Antibody substitutions against an Advenella SCP2 domain-containing protein

A tryptophan, the largest of the side chains, sat at one edge of a mostly helical site on this SCP2 domain-containing protein from Advenella. The binder was an antibody Fv, with its heavy chain (HC) and light chain (LC) each numbered sequentially. All structures and binding effects described here were predicted by computation rather than measured in a laboratory.

Target sequence: MLSDEDIIAVWPARLADREHLVWKGRHLKTSFLFALGERRYLVAIREGQMHVRAASTIVMPQWDFALRADEHVWHAFFQPVPPPEYHDLLAMMKCRRLIIEGNIYAFMSHLLFFKALFTLLRSTEK

Starting Fv: VH: EVQLEESGGGLVTPGGSLRLSCAASGYTFSDYNMSWVRQTPEKRLEWVAFIRSFRGRTSYPDTVKGRFTISRDDAKNTLYLQMSSLQSEDTAMYYCTRTKDGGMDYWGRGTTLTVSS VL: QAVVTQESALTTSPGETVTLTCRSSTGALTLQQAVNWVQEKPDHLFTGLIGATVKRFAGVPVRFSGSLIGGKAALTITGAQTEDEAIYFCALSTNGRYVFGGGTKLTVL

Structure prediction before any mutation:
Amino acid sequence: MLSDEDIIAVWPARLADREHLVWKGRHLKTSFLFALGERRYLVAIREGQMHVRAASTIVMPQWDFALRADEHVWHAFFQPVPPPEYHDLLAMMKCRRLIIEGNIYAFMSHLLFFKALFTLLRSTEK
Amino acid sequence: EVQLEESGGGLVTPGGSLRLSCAASGYTFSDYNMSWVRQTPEKRLEWVAFIRSFRGRTSYPDTVKGRFTISRDDAKNTLYLQMSSLQSEDTAMYYCTRTKDGGMDYWGRGTTLTVSS
Amino acid sequence: QAVVTQESALTTSPGETVTLTCRSSTGALTLQQAVNWVQEKPDHLFTGLIGATVKRFAGVPVRFSGSLIGGKAALTITGAQTEDEAIYFCALSTNGRYVFGGGTKLTVL
């Protein structure tokens, strides 16, 4: 199961290591809510970099869109080799395991960036 | 196995110039950001240059900005540090490092620069 | 510019747990500030231990762990071994810039 440290500290550091991905996201200026059941994080993307905070630490948090799923759904997605139908953000949305809400323009217009971004938290060991 | 091997150190008089090289092997060099770090005779570590993969953007501390230039040749798996206007305070062991997860996972064995008249 | 402070020296014994700390002059460290740990052994042998405050690099023994404790970054060695006698540096990284601490000499008796 992903820790707060993985989401808040490791995830942004891994994005920063991936200069090609940083380049793909260079024009993004958006924020989204990442929800693992009751655990919620505000993710801001600017100039291909990300900043992550626990939503509980923010007064009146705002976001453009939200990606919501139960914690066990995300746990399956983040396995090094995910099960079928848990391997891809769109596959999980099609099966209604992952819900997207709000202004999805940034997500859809940069879909390959977001797909790659979420794979960065897959680890062979934790 | 990741290996980083520095070369090009030596004795230089104040005001002189020198280029350090770092040969990298055991990984896809072009995928990684790289740094030069030096250890002074007082055993302090000082970061001196950073270069990103892909578009090669660079960063320097004020102490060396304008005098040092980091560069990379991805075809040769080689990192460089061109140093000019050298001062006695630049005397140190210079290390080539690889960036991972915001840190420096692999280091070379270092090459010594001595600036003395 | 931040000044990064570490204990100058610590002594432990084989099998004991020891914690090294790293703090910034600019305030309490949070998970948004990446802290890195590096080990120097004799003859200028440097090895990265921890990136992103908590992430152990491949090949680093599991007895090494990184964390935040009370606004400081911490390197904990659980079950210290004689070969862990070394100098340990922490560094803060921001946008490809690094500031190192002065290093902690760990003696294992």

At the start, HC Phe54 and Arg55 rested against that tryptophan, target Trp23, while HC Arg52 paired with target Glu19. LC Leu31 lay along a helix near the target's N-terminus. Each mutant was compared with the parent, meaning the best design up to that point.

(1) With HC R55V and LC Q32Y included, the binder was predicted to underperform the parent by a wide margin. HC Arg55 had leaned on target Trp23, and LC Gln32 had hydrogen-bonded to the backbone of target Val52. Valine has less reach than arginine, and tyrosine cannot mimic a glutamine amide. Either could have mattered, but the mutant could not be placed reliably on the target.

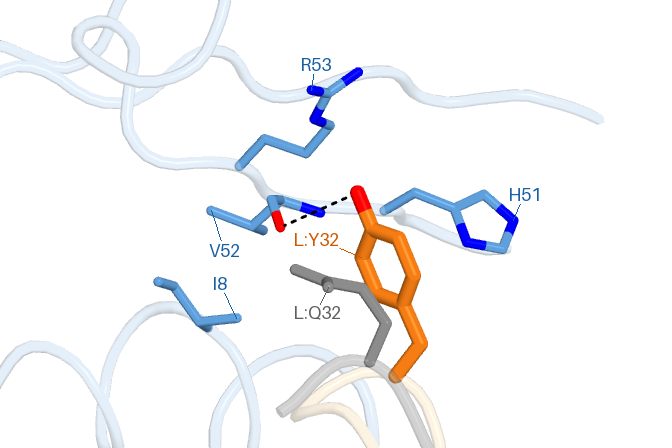
LC Q32Y near target Ile8, His51, Val52 and Arg53, with the old side chain gray, the new one orange and target residues blue. Here and below, any dashes link polar atoms that lie close in one sampled model; some don't hold up in repeat predictions, and the text doesn't count them.

(2) Following HC S53G/D101S, the modelled complex showed impaired binding. HC position 53 only grazed target Glu19 before and after. In CDR-H3, Ser101 kept the backbone hydrogen bond to target Asp17 but lost aspartate's salt bridge with target Arg14. Serine may have been too short to engage that arginine, and a new contact between HC Lys100 and target Lys126 evidently did not compensate.

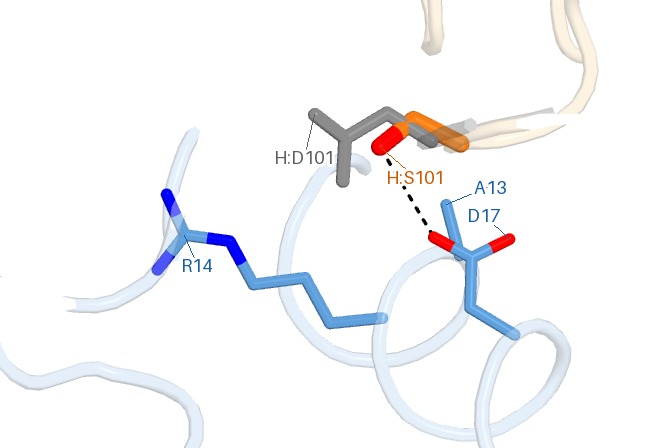
HC D101S with target Ala13, Arg14 and Asp17.

(3) For HC G102I and LC L31F, the model expected binding to fall steeply, and it found no dependable pose. HC Gly102 had skimmed target Ala13 and Asp17, while LC Leu31 had nestled against target Glu5, Ile8 and Ala9. A rigid ring might fit poorly in leucine's place, as might a β-branched residue in glycine's, but the effects could not be separated.

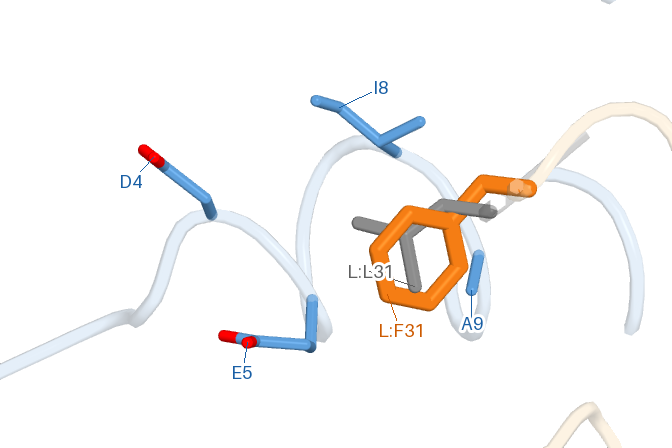
LC L31F, laid onto the earlier design's pose, with target Asp4, Glu5, Ile8 and Ala9.

(4) When HC F54Y/R57K was introduced into the parent, predicted binding was greatly weakened. In CDR-H2, Tyr54 covered target Glu19, His20 and Trp23 just as phenylalanine had, and neither residue at HC position 57 held a steady contact. The contacts did not explain the drop, although a hydroxyl can be costly to bury without a partner.

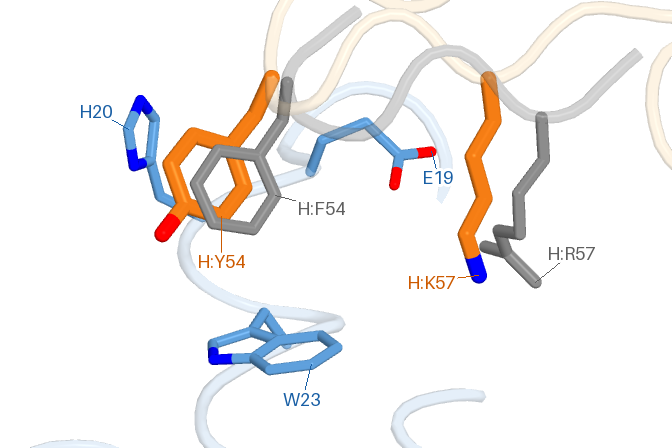
HC F54Y/R57K with target Glu19, His20 and Trp23.

(5) The HC N33K/R52Y mutant was expected to bind more avidly than the parent. Tyr52 gave up arginine's salt bridge with target Glu19, instead lying against target Asp17 and Glu19 and hydrogen-bonding to the backbone of target Ala16. Lys33, in CDR-H1, made no lasting contact, where asparagine had brushed target Ala16 and Glu19. The backbone of HC residues 54 to 56 gained hydrogen bonds to target Glu19, suggesting that the loop now cradled the carboxylate better. This mutant became the parent.

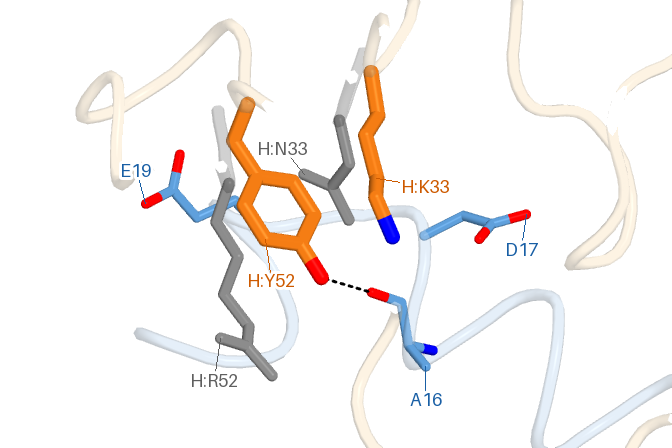
HC N33K/R52Y with target Ala16, Asp17 and Glu19.

(6) With HC Y52M/G102Y included, the binder was predicted to outbind the parent. HC Tyr102 replaced glycine's backbone hydrogen bond to target Asp17 with packing on target Ala13 and Ala16, whose small side chains leave room for a ring. HC Met52 contacted only target Glu19, and HC Lys33 now formed a salt bridge with that glutamate and took over the hydrogen bond to the Ala16 backbone. These gains apparently outweighed the loss of backbone bonds from HC residues 55 to 57 to target Glu19. Both substitutions were carried forward.

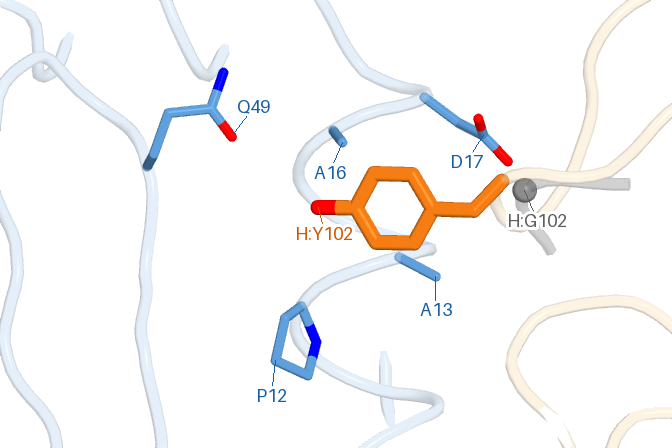
HC G102Y with target Pro12, Ala13, Ala16, Asp17 and Gln49.

(7) Following HC M52R/F54I, the complex showed essentially unchanged predicted binding. HC Arg52 formed a salt bridge with target Glu19 as HC Lys33 lost its own, so one cation replaced another. HC Ile54 kept phenylalanine's contacts with target Glu19 and His20 but no longer reached Trp23. The parent was retained.

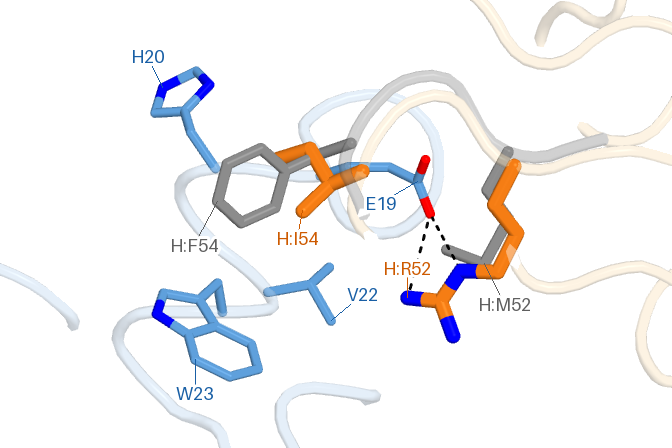
HC M52R/F54I with target Glu19, His20, Val22 and Trp23.

(8) For HC M52R/K100R, the model expected binding to fall. HC Arg52 again claimed target Glu19, and HC Lys33 switched its salt bridge to target Asp17. HC Arg100 hydrogen-bonded to the backbone of target Lys126, whereas lysine had only skirted Asp17 and Glu125. Since M52R had just appeared in a neutral pair, K100R was the likelier cause, though the contacts offered no clear reason.

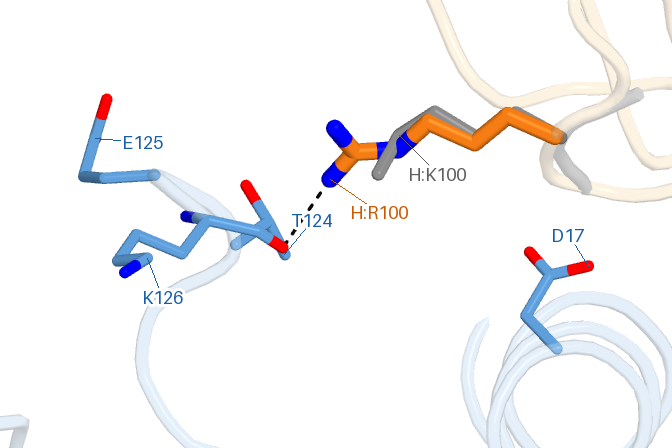
HC K100R with target Asp17, Thr124, Glu125 and Lys126.

(9) Introducing HC D31E/D101P into the parent weakened predicted binding severely and left the pose uncertain. HC Asp31 had made only glancing contact with target Asp17, but HC Asp101 had bonded to it through the backbone. Proline lacks an amide hydrogen and restricts the chain, so it may have broken that bond or distorted CDR-H3.

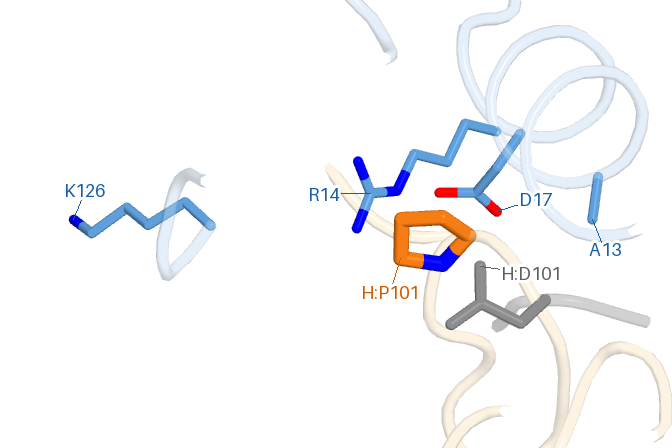
HC D101P with target Ala13, Arg14, Asp17 and Lys126.

(10) The HC Y32S/F54I mutant was expected to bind less avidly than the parent. HC Ile54 again fell short of target Trp23, and the HC Lys33 salt bridge moved from target Glu19 to Asp17. Neither residue at HC position 32 touched the target consistently, so any cost there was probably indirect, perhaps through lost support for CDR-H1.

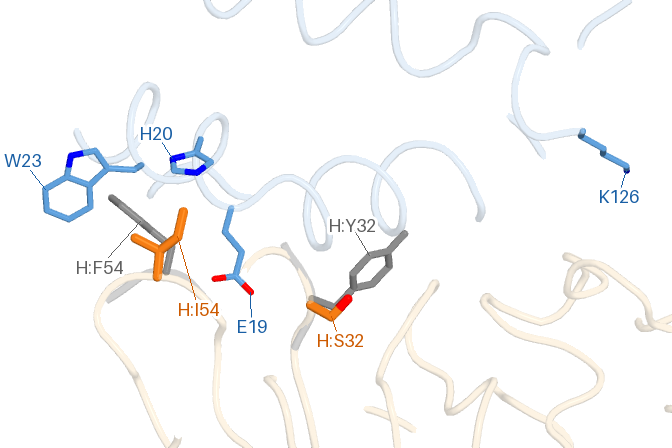
HC Y32S/F54I with target Glu19, His20, Trp23 and Lys126.

(11) With HC F54Y/K100T included, the binder was predicted to fall far behind the parent, and no trustworthy pose emerged. HC Phe54 had covered target Glu19, His20 and Trp23, whereas HC Lys100 had been peripheral. F54Y had now featured in two large losses with different partners, which cast suspicion on the hydroxyl without isolating it.

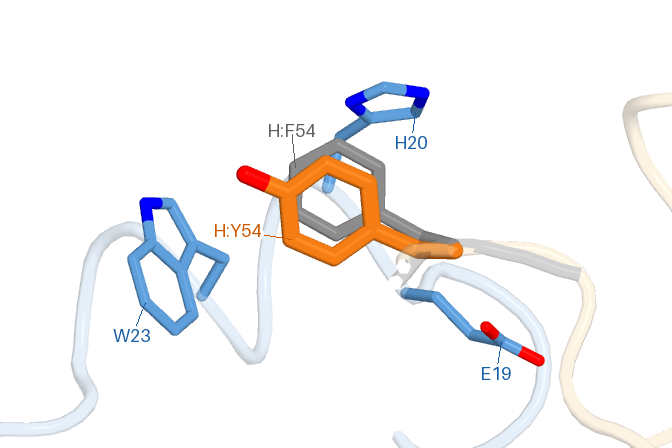
HC F54Y, laid onto the earlier design's pose, with target Glu19, His20 and Trp23.

(12) Following HC K33N/Y102R, the modelled complex showed badly impaired binding. HC Asn33 bonded to the backbone of target Asp17 but lost lysine's hold on Ala16 and Glu19. HC Ser53 and Phe54 also lost their hydrogen bonds to target Glu19. HC Arg102 kept target Ala13, left Ala16 and made a backbone bond to Asp17. Although HC Asp101 regained its salt bridge with target Arg14, the loosened grip on Glu19 plausibly counted for more.

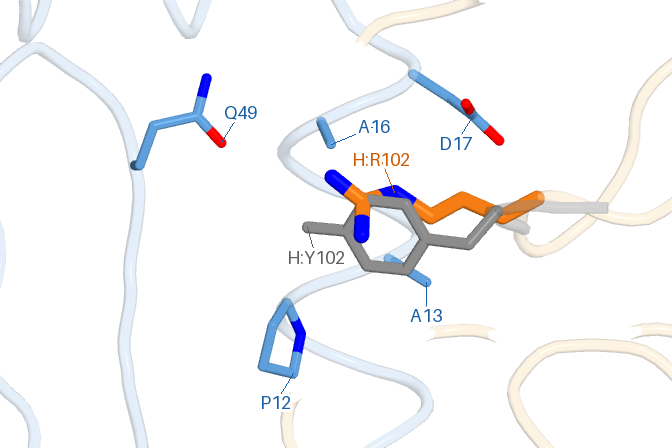
HC Y102R with target Pro12, Ala13, Ala16, Asp17 and Gln49.

(13) For HC Y102R and LC L31Y, the model expected binding to drop sharply. HC Arg102 again kept target Ala13 but not Ala16, and HC Lys33 let go of target Glu19, while HC Asp101 paired with target Arg14. LC Tyr31 touched the same target residues as leucine, namely Glu5, Ile8 and Ala9. Still, both mutants with a ring at LC position 31 had fared badly, hinting that this surface suited an aliphatic side chain.

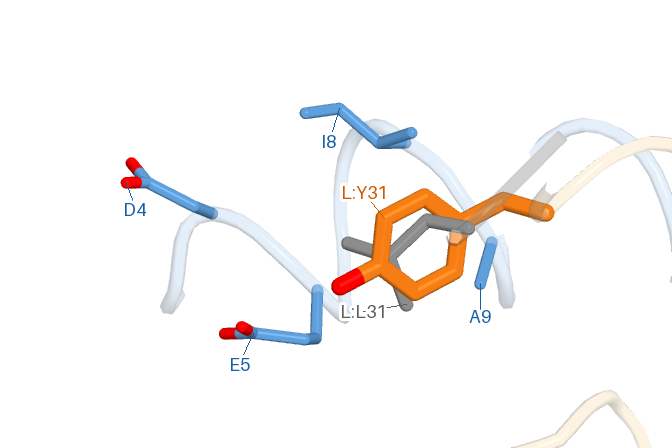
LC L31Y with target Asp4, Glu5, Ile8 and Ala9.

(14) When HC M52R/D101Y was introduced into the parent, predicted binding improved. HC Asp101 had placed a negative charge beside target Asp17. Tyrosine removed that repulsion, kept the backbone bond, packed against target Ala13 and Arg14, and hydrogen-bonded to Arg14 and the backbone of Lys126. HC Arg52 once more took the Glu19 salt bridge from HC Lys33. Earlier M52R mutants had brought no gain, so Tyr101 was the probable, though unproven, contributor. This mutant became the parent.

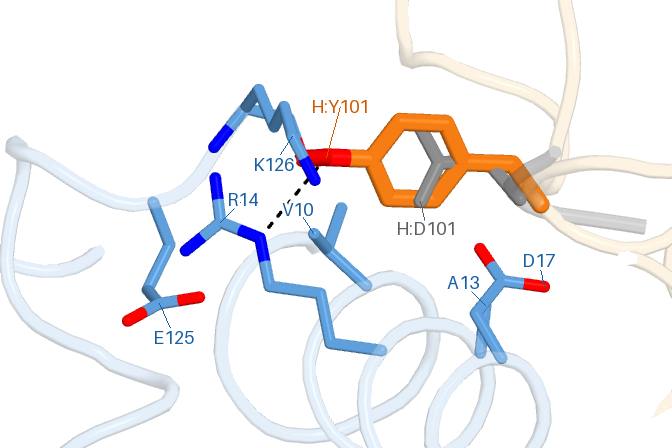
HC D101Y with target Val10, Ala13, Arg14, Asp17, Glu125 and Lys126.

(15) The HC F54I/Y102L mutant was expected to bind about as well as the parent, which was kept. HC Ile54 lost target Trp23 but gained a backbone bond to Glu19, and HC Leu102 held target Ala13 without reaching Ala16. In this background, neither aromatic ring appeared essential.

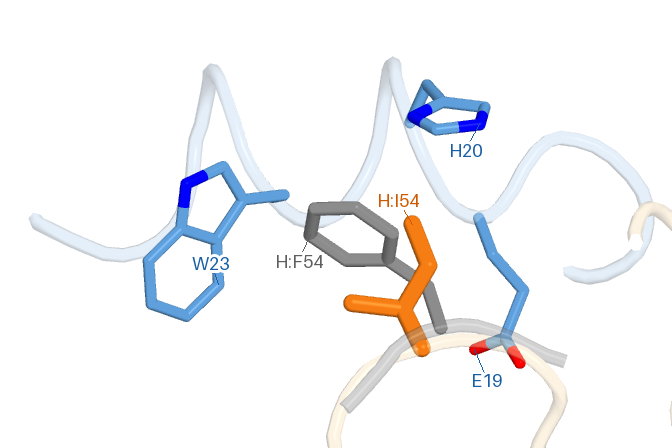
HC F54I with target Glu19, His20 and Trp23.

(16) With HC F54L/Y102R included, the binder was predicted to track the parent closely and did not replace it. HC Leu54 preserved the contacts with target Glu19, His20 and Trp23. HC Arg102 lay on target Pro12 and Ala13, in place of tyrosine's Ala13 and Ala16, presumably using its aliphatic stem. This tolerance suggested that K33N and LC L31Y had driven the losses in mutants 12 and 13, though the parent had since changed.

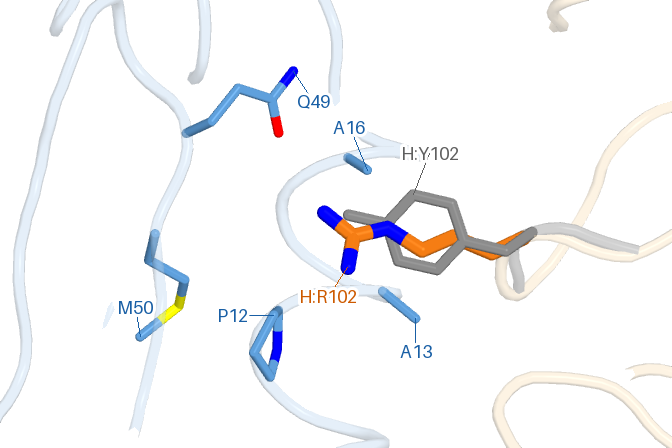
HC Y102R with target Pro12, Ala13, Ala16, Gln49 and Met50.

The best design was mutant 14, which had a confidently modelled interface and was predicted to bind far better than the starting Fv. It carried HC N33K/D101Y/G102Y, with HC position 52 back at arginine and the LC unchanged.

Final Fv: VH: EVQLEESGGGLVTPGGSLRLSCAASGYTFSDYKMSWVRQTPEKRLEWVAFIRSFRGRTSYPDTVKGRFTISRDDAKNTLYLQMSSLQSEDTAMYYCTRTKYYGMDYWGRGTTLTVSS VL: QAVVTQESALTTSPGETVTLTCRSSTGALTLQQAVNWVQEKPDHLFTGLIGATVKRFAGVPVRFSGSLIGGKAALTITGAQTEDEAIYFCALSTNGRYVFGGGTKLTVL

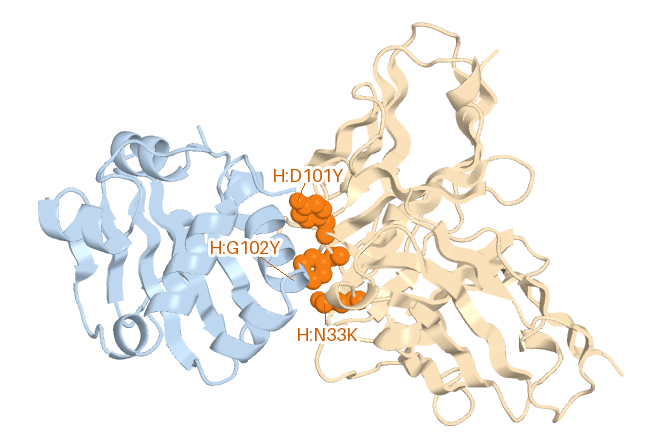
The final complex, with the target pale blue, the binder pale orange and side chains that differ from the start shown as orange spheres.

Overall, the predictions favored a binder that surrounded target Glu19 with backbone hydrogen bonding from CDR-H2 and a cation, supplied by HC Arg52 or Lys33. In the final design, Lys33 also anchored the backbone of target Ala16. At HC position 101 they favored tyrosine, which engaged target Arg14 without putting an acid beside Asp17. HC position 102 suited a side chain able to cover target Ala13, whether tyrosine, leucine or arginine, and HC position 54 suited nonpolar phenylalanine, leucine or isoleucine against target Glu19 and His20. HC Tyr32, Arg55 and Lys100 and LC Leu31 and Gln32 appeared best left alone. The substitutions to avoid, all judged from paired changes, were tyrosine at HC 54, proline or serine at HC 101, isoleucine at HC 102, a return to asparagine at HC 33, and aromatic rings at LC 31.